# Designing a minibinder against a redoxin domain

The binder covers a largely loop-built surface of a redoxin domain-containing protein from Bacteroidota. A tryptophan, a cysteine, a lysine and a proline run along one side, beside stretches of accessible backbone and a phenylalanine.

Target: MIRFTFFLLLALAGCSPAPKKSQQLMLRDIRLSDLNGKPVDVSQYDGKTVLVNFWATWCKPCLQEMPSLASAQSQLKDKPIVFLFASSETLEQITRFKNKQKFEFNYLHLGNMEELNIQALPTTFIFNKTGELEFSEVGFRDWTSAESQQIIAKVLNTL

Starting 64-residue minibinder: MRSDLAFPFRGKRVVVLFYEDEVEIEIWGEDADPDDDDPETYTLYLNEEEQRAFHRAILDFLRQ

All structures and effects on binding here are computational predictions, and none is measured. Each variant is built on and compared with the incumbent, the best design so far. Changes are always in the binder, and the partners they contact are the target's.

## 1. L5M + A6S + L62I + R63F

In the first strand, L5 brushes the target around P122, while A6 rests on W58, C59 and P61 and shares a backbone hydrogen bond with L121. Helix residues L62 and R63 graze Q119. Does predicted affinity rise or fall?

Result: It falls sharply. S6 keeps alanine's contacts and F63 gains packing, but binder D35 loses its salt bridge to K100. Serine's hydroxyl may suit its nonpolar surroundings poorly.

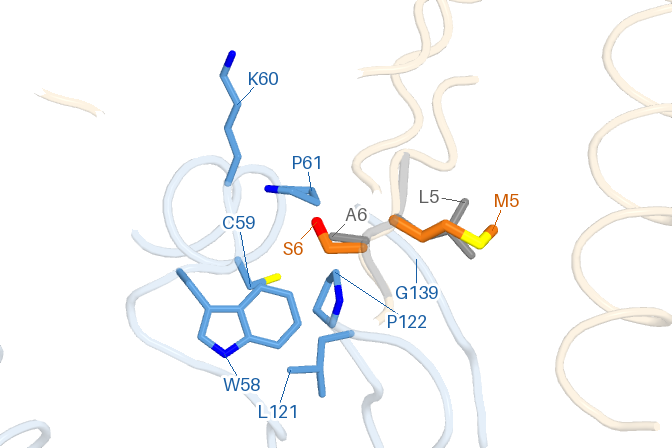
A6S and L5M near target W58 and L121, old binder laid onto the new pose, with old side chains gray, new ones orange and target residues blue. Throughout, dashed lines are the polar contacts of just the one model drawn; only those that persist from model to model count as bonds in the text.

## 2. A6H + L17M + E26A

A6 sits against W58, L17 lies on K60, and E26 forms a salt bridge with that lysine. Is stronger binding predicted?

Result: No, modelled binding is far weaker, with no reliable placement. Histidine may be too bulky for alanine's niche.

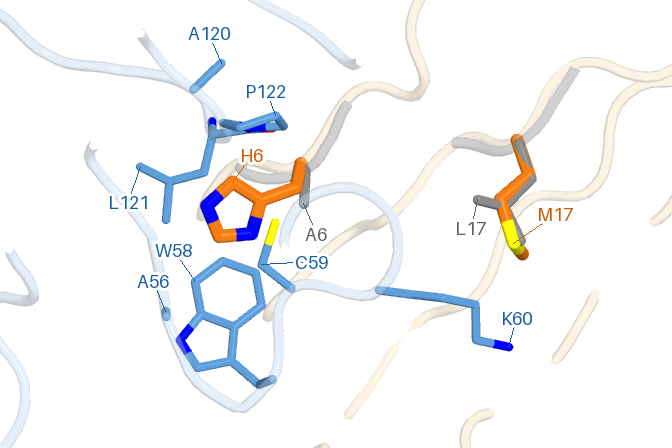
A6H and L17M near target W58 and K60, laid onto the earlier pose.

## 3. R13H + L17F + E26D

Second-strand residues R13 and L17 lean on W58 and K60 respectively, and E26 pairs with K60. Is this worth pursuing?

Result: Yes, it is predicted to bind better and becomes the incumbent. H13 and F17 keep those partners, while binder P8, V15 and W28 now pack on W58, P61 and K60 respectively. The salt bridges at positions 26 and 35 disappear, so broader packing probably outweighs them.

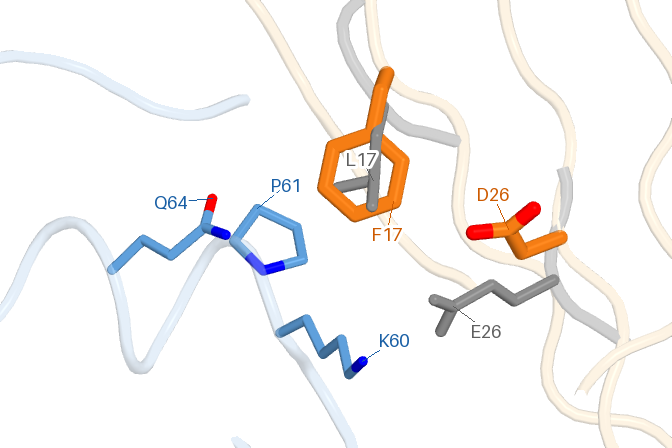
L17F and E26D beside target K60, P61 and Q64.

## 4. R2K + D4S + L5E + L59K

R2 grazes F140, while D4 contacts P61 and bonds to F140 backbone to backbone. L5 skims P122, and L59 packs on V138. Can we order this without fear of losing binding?

Result: No, predicted binding drops steeply, and the binder finds no dependable position. Two new charges in place of leucines may disrupt nonpolar packing.

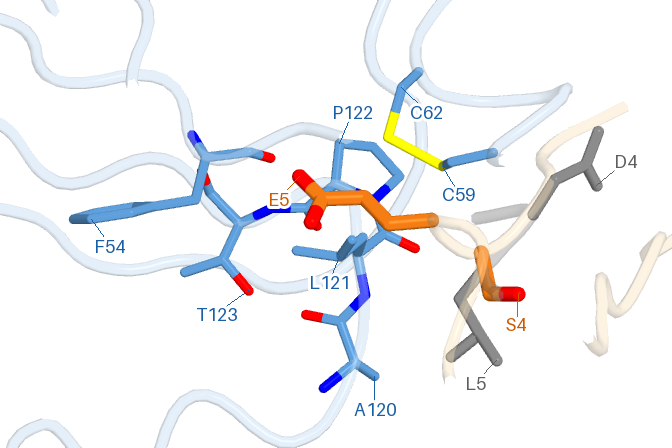
D4S and L5E near target L121 and P122, laid onto the earlier pose.

## 5. L5M + V15A + D26E

L5 makes only glancing contacts, V15 rests on P61, and D26 has no lasting partner. Is affinity gained or lost?

Result: Neither; predicted affinity is about unchanged, and the incumbent stays. The longer E26 reaches K60 and binder F17 picks up P61, but A15 only grazes P61 and binder W28 leaves K60. These effects may cancel.

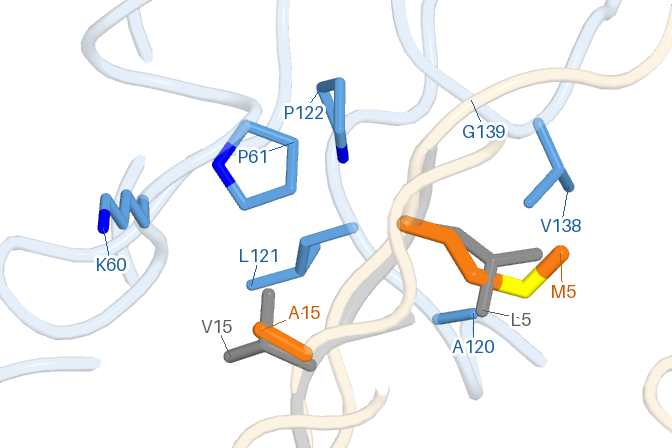
L5M and V15A near target P61 and P122.

## 6. R2E + H13D + V15I + F17M

R2 brushes F140, and H13, V15 and F17 cover W58, P61 and K60 respectively. Does modelled binding strengthen?

Result: No, it weakens greatly. I15 switches to W58, and both E2 and binder W28 lose contact, although binder S3 engages F140. D13 and M17 keep their partners, perhaps covering them less well than rings do.

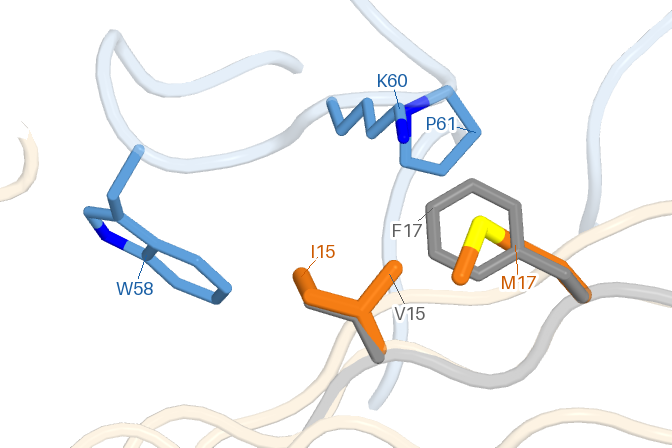
V15I and F17M near target W58, K60 and P61, old binder laid onto the new pose.

## 7. S3A + D4T + A6R + F7D

S3 grazes G139 and F140, D4 and A6 supply backbone hydrogen bonds, and F7 packs on A120. Does this variant deserve a follow-up?

Result: No, it is predicted to bind far worse, with no trustworthy pose. Arginine probably crowds position 6, and aspartate cannot replace an aromatic surface.

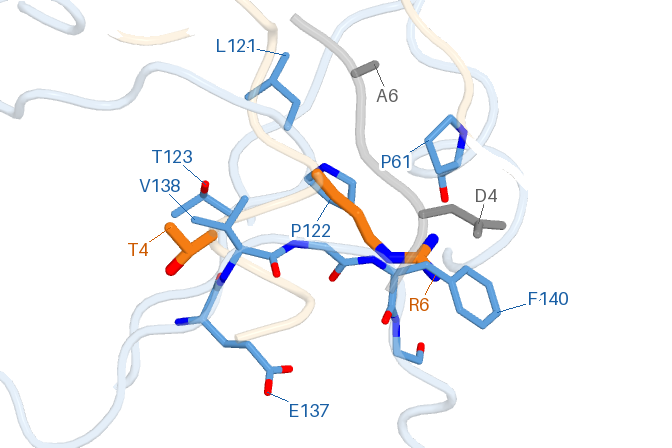
A6R and D4T near target P61, L121 and F140, laid onto the earlier pose.

## 8. S3P + D26E + D36E + T41V

S3 lightly touches G139 and F140, while D26, D36 and T41 have no steady target partners. Is this safe to order?

Result: Yes, binding is predicted to improve, and all four changes enter the incumbent. E26 regains the K60 salt bridge, though binder A6 slips off P61. E36 and V41 stay out of contact. Proline may stiffen its loop, but no single change can be credited, and the same bridge accompanied no net gain in variant 5.

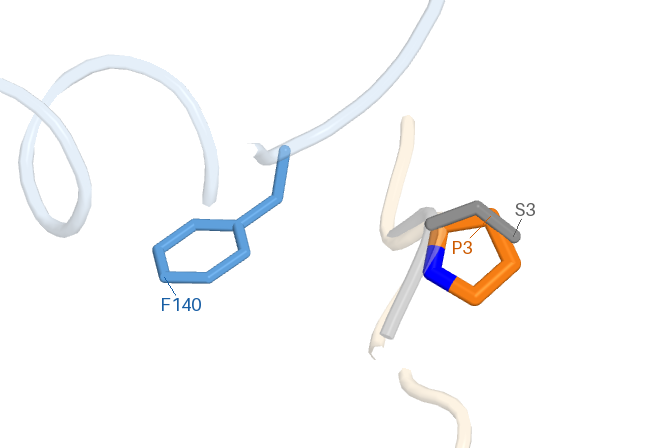
S3P beside target F140.

## 9. D4E + F7W + V15F + L59E

D4 and V15 flank P61, F7 lies on A120, and L59 meets V138. Which way does predicted affinity move?

Result: Far down, with no convincing binding position. Three enlarged side chains may overfill the interface, while glutamate is a poor partner for V138.

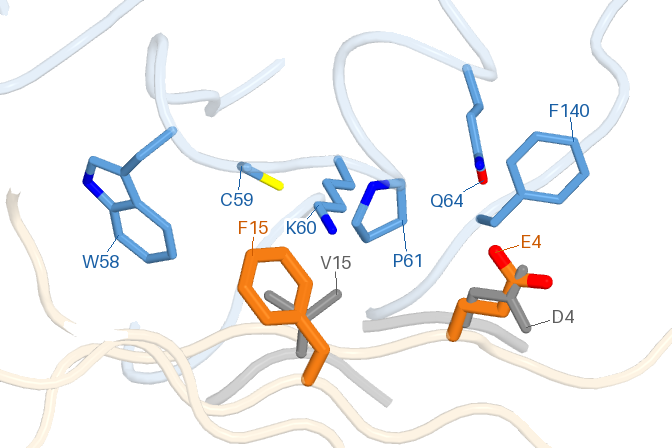
D4E and V15F near target P61 and F140.

## 10. A6I + W28Y + R63H

A6 nestles against W58 and C59, W28 lies along K60, and R63 skims Q119. Should we expect tighter binding?

Result: No, predicted binding is much weaker. I6 adds packing on P61 and L121, and Y28 hydrogen-bonds to K60, but binder P8 loses W58. The branched isoleucine may wedge the surfaces apart, so extra contacts need not mean a better fit.

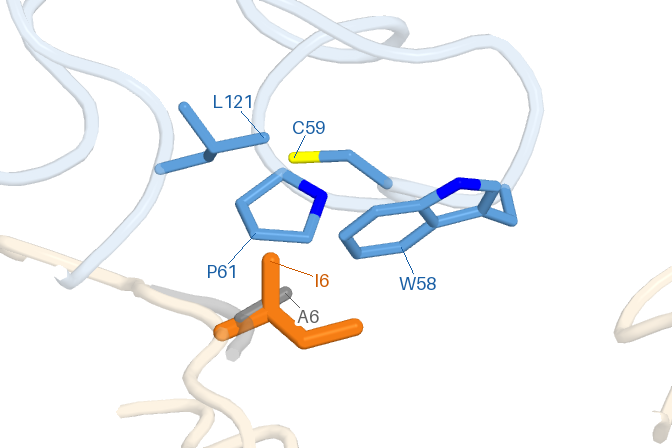
A6I among target W58, C59, P61 and L121.

## 11. R2K + L59E + L62N + R63N

In this incumbent, R2 hydrogen-bonds to Q64 and packs on F140. L59 meets V138, L62's backbone bonds to Q119, and R63 grazes Q119. Is this one worth taking further?

Result: No, it is predicted to bind worse. K2 and E59 disengage, and N62 trades the hydrogen bond for packing. Binder P3 settles onto G139 and F140, apparently too little compensation.

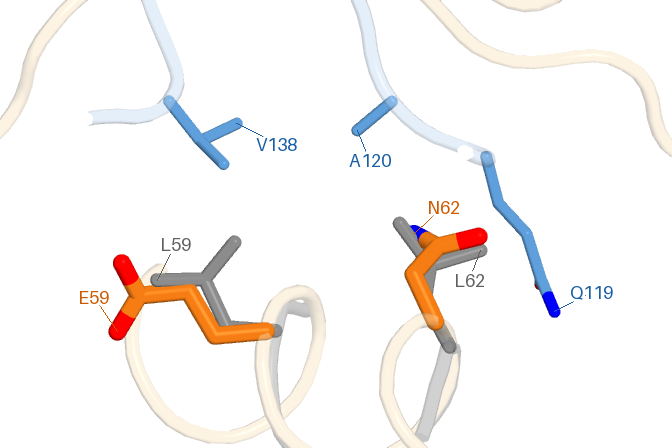
L62N and L59E near target Q119, A120 and V138.

## 12. R2K + F17Q + L62M

R2 engages Q64 and F140, F17 covers K60, and L62 bonds to Q119. Could we order this and expect binding to hold?

Result: No, predicted binding drops. K2 again disengages, M62 loses the hydrogen bond, and Q17 only brushes K60 and Q64. Binder V15 and W28 also lose their packing, suggesting that the phenylalanine ring supports its neighbours.

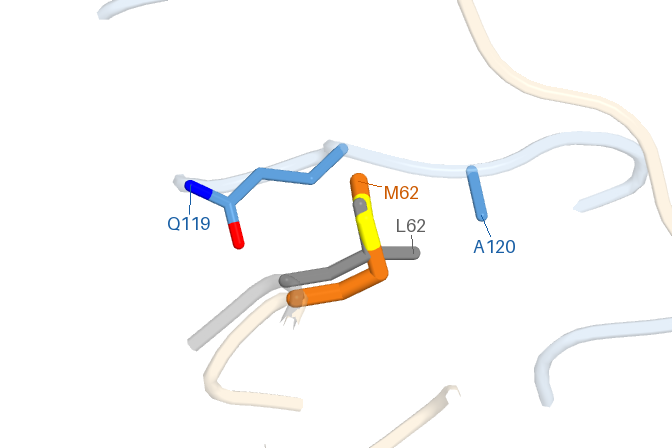
L62M beside target Q119 and A120.

## 13. D4L + F7L + F17L + R63T

D4 contacts P61 and F140, F7 covers A120, F17 covers K60, and R63 grazes Q119. Does the variant gain or lose affinity?

Result: It loses a great deal of predicted affinity, and its placement is uncertain. The starting design has a defined pose with L17, so changing D4 or F7 seems the likelier cause.

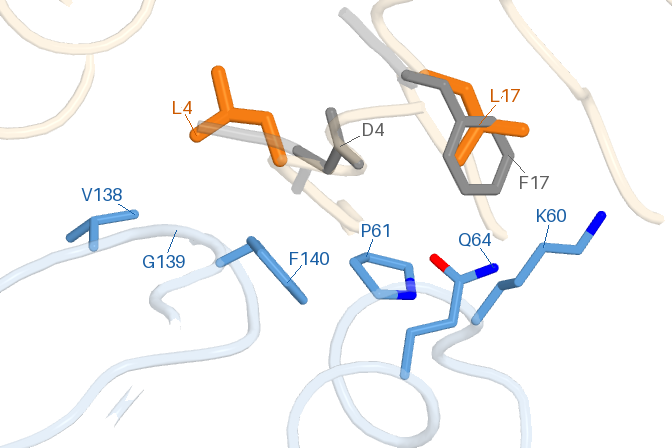
D4L and F17L near target K60, P61 and F140.

## 14. D4N + L5I + E26D + L62I

D4 bonds to F140, L5 skims P122 and its neighbours, E26 pairs with K60, and L62 bonds to Q119. Does this bring stronger binding?

Result: No, modelled binding weakens. N4 and I62 preserve the hydrogen bonds, and I5 packs on A120 and V138, but D26 loses the salt bridge. That may contribute, although variant 3 improves despite the same loss, so the contacts leave the cause unsettled.

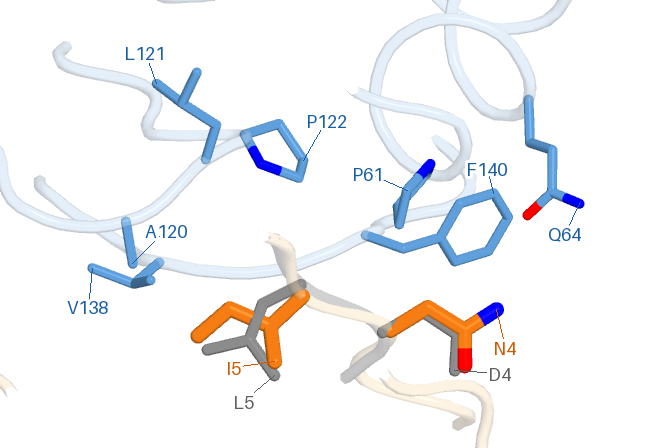
D4N and L5I near target P61, V138 and F140.

## 15. R2L + F17L + E26H + L59R

R2 reaches Q64 and F140, F17 and E26 share K60, and L59 rests on V138. Is this variant worth developing?

Result: No, predicted binding is far worse, and the pose shifts. L2 and H26 lose contact, R59 only grazes V138, and binder W28 leaves K60. Weakening several anchors together probably lets the binder slide.

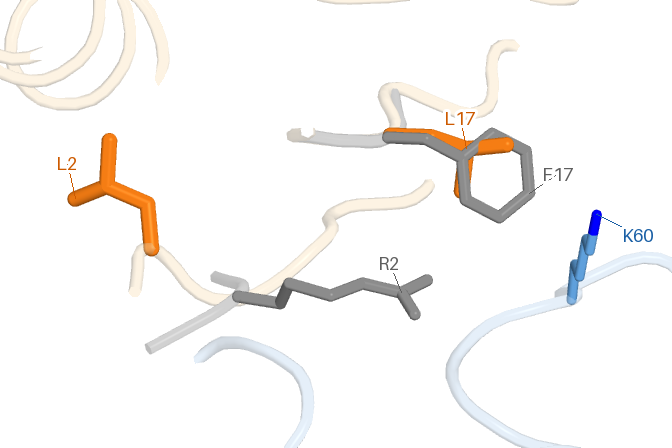
F17L and R2L with target K60, old binder laid onto the new pose.

## 16. L5K + F7H + W28M

L5 brushes the nonpolar patch around P122, F7 packs on A120, and W28 packs on K60. Can we order it without worry?

Result: No, a large loss of binding is predicted, with no credible pose. A new charge and two reduced hydrophobic surfaces probably undermine the packing.

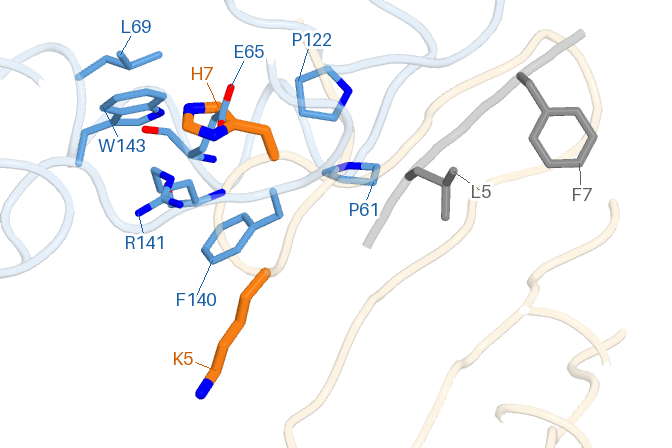
L5K and F7H near target P122 and F140, laid onto the earlier pose.

## What this target wants

The best design is variant 8, which differs from the start by S3P + R13H + L17F + D36E + T41V. It has a confidently modelled interface and is predicted to bind better than the start.

Final design: MRPDLAFPFRGKHVVVFFYEDEVEIEIWGEDADPDEDDPEVYTLYLNEEEQRAFHRAILDFLRQ

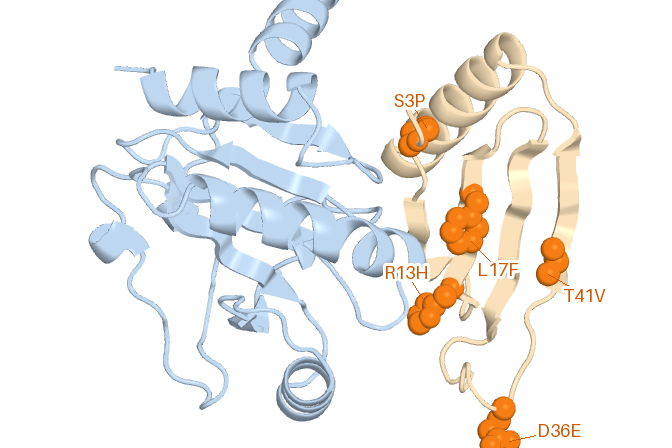
The final complex, target pale blue and binder pale orange, with side chains that differ from the start as orange spheres.

The predictions favor a closely fitted first strand and preceding loop, with backbone hydrogen bonds from binder D4 to target F140 and from binder A6 to target L121. Position 6 does best with tiny, nonpolar alanine, and position 7 with phenylalanine against A120. Every variant replacing F7 lacks a reliable pose.

They also favor binder P8 and H13 against target W58, and a modest hydrophobe, V15, against P61. Target K60 suits aromatic F17 and W28 along its hydrocarbon chain, with E26 long enough to reach its charge. At the edges, the preferred binder residues are R2 for Q64 and F140, hydrophobic L59 for V138, and L62 beside Q119.

The predictions argue against bulk at position 6, charge at 5 or 59, and giving up the rings at 7, 17 and 28. Because every variant combines several changes, each preference remains an inference.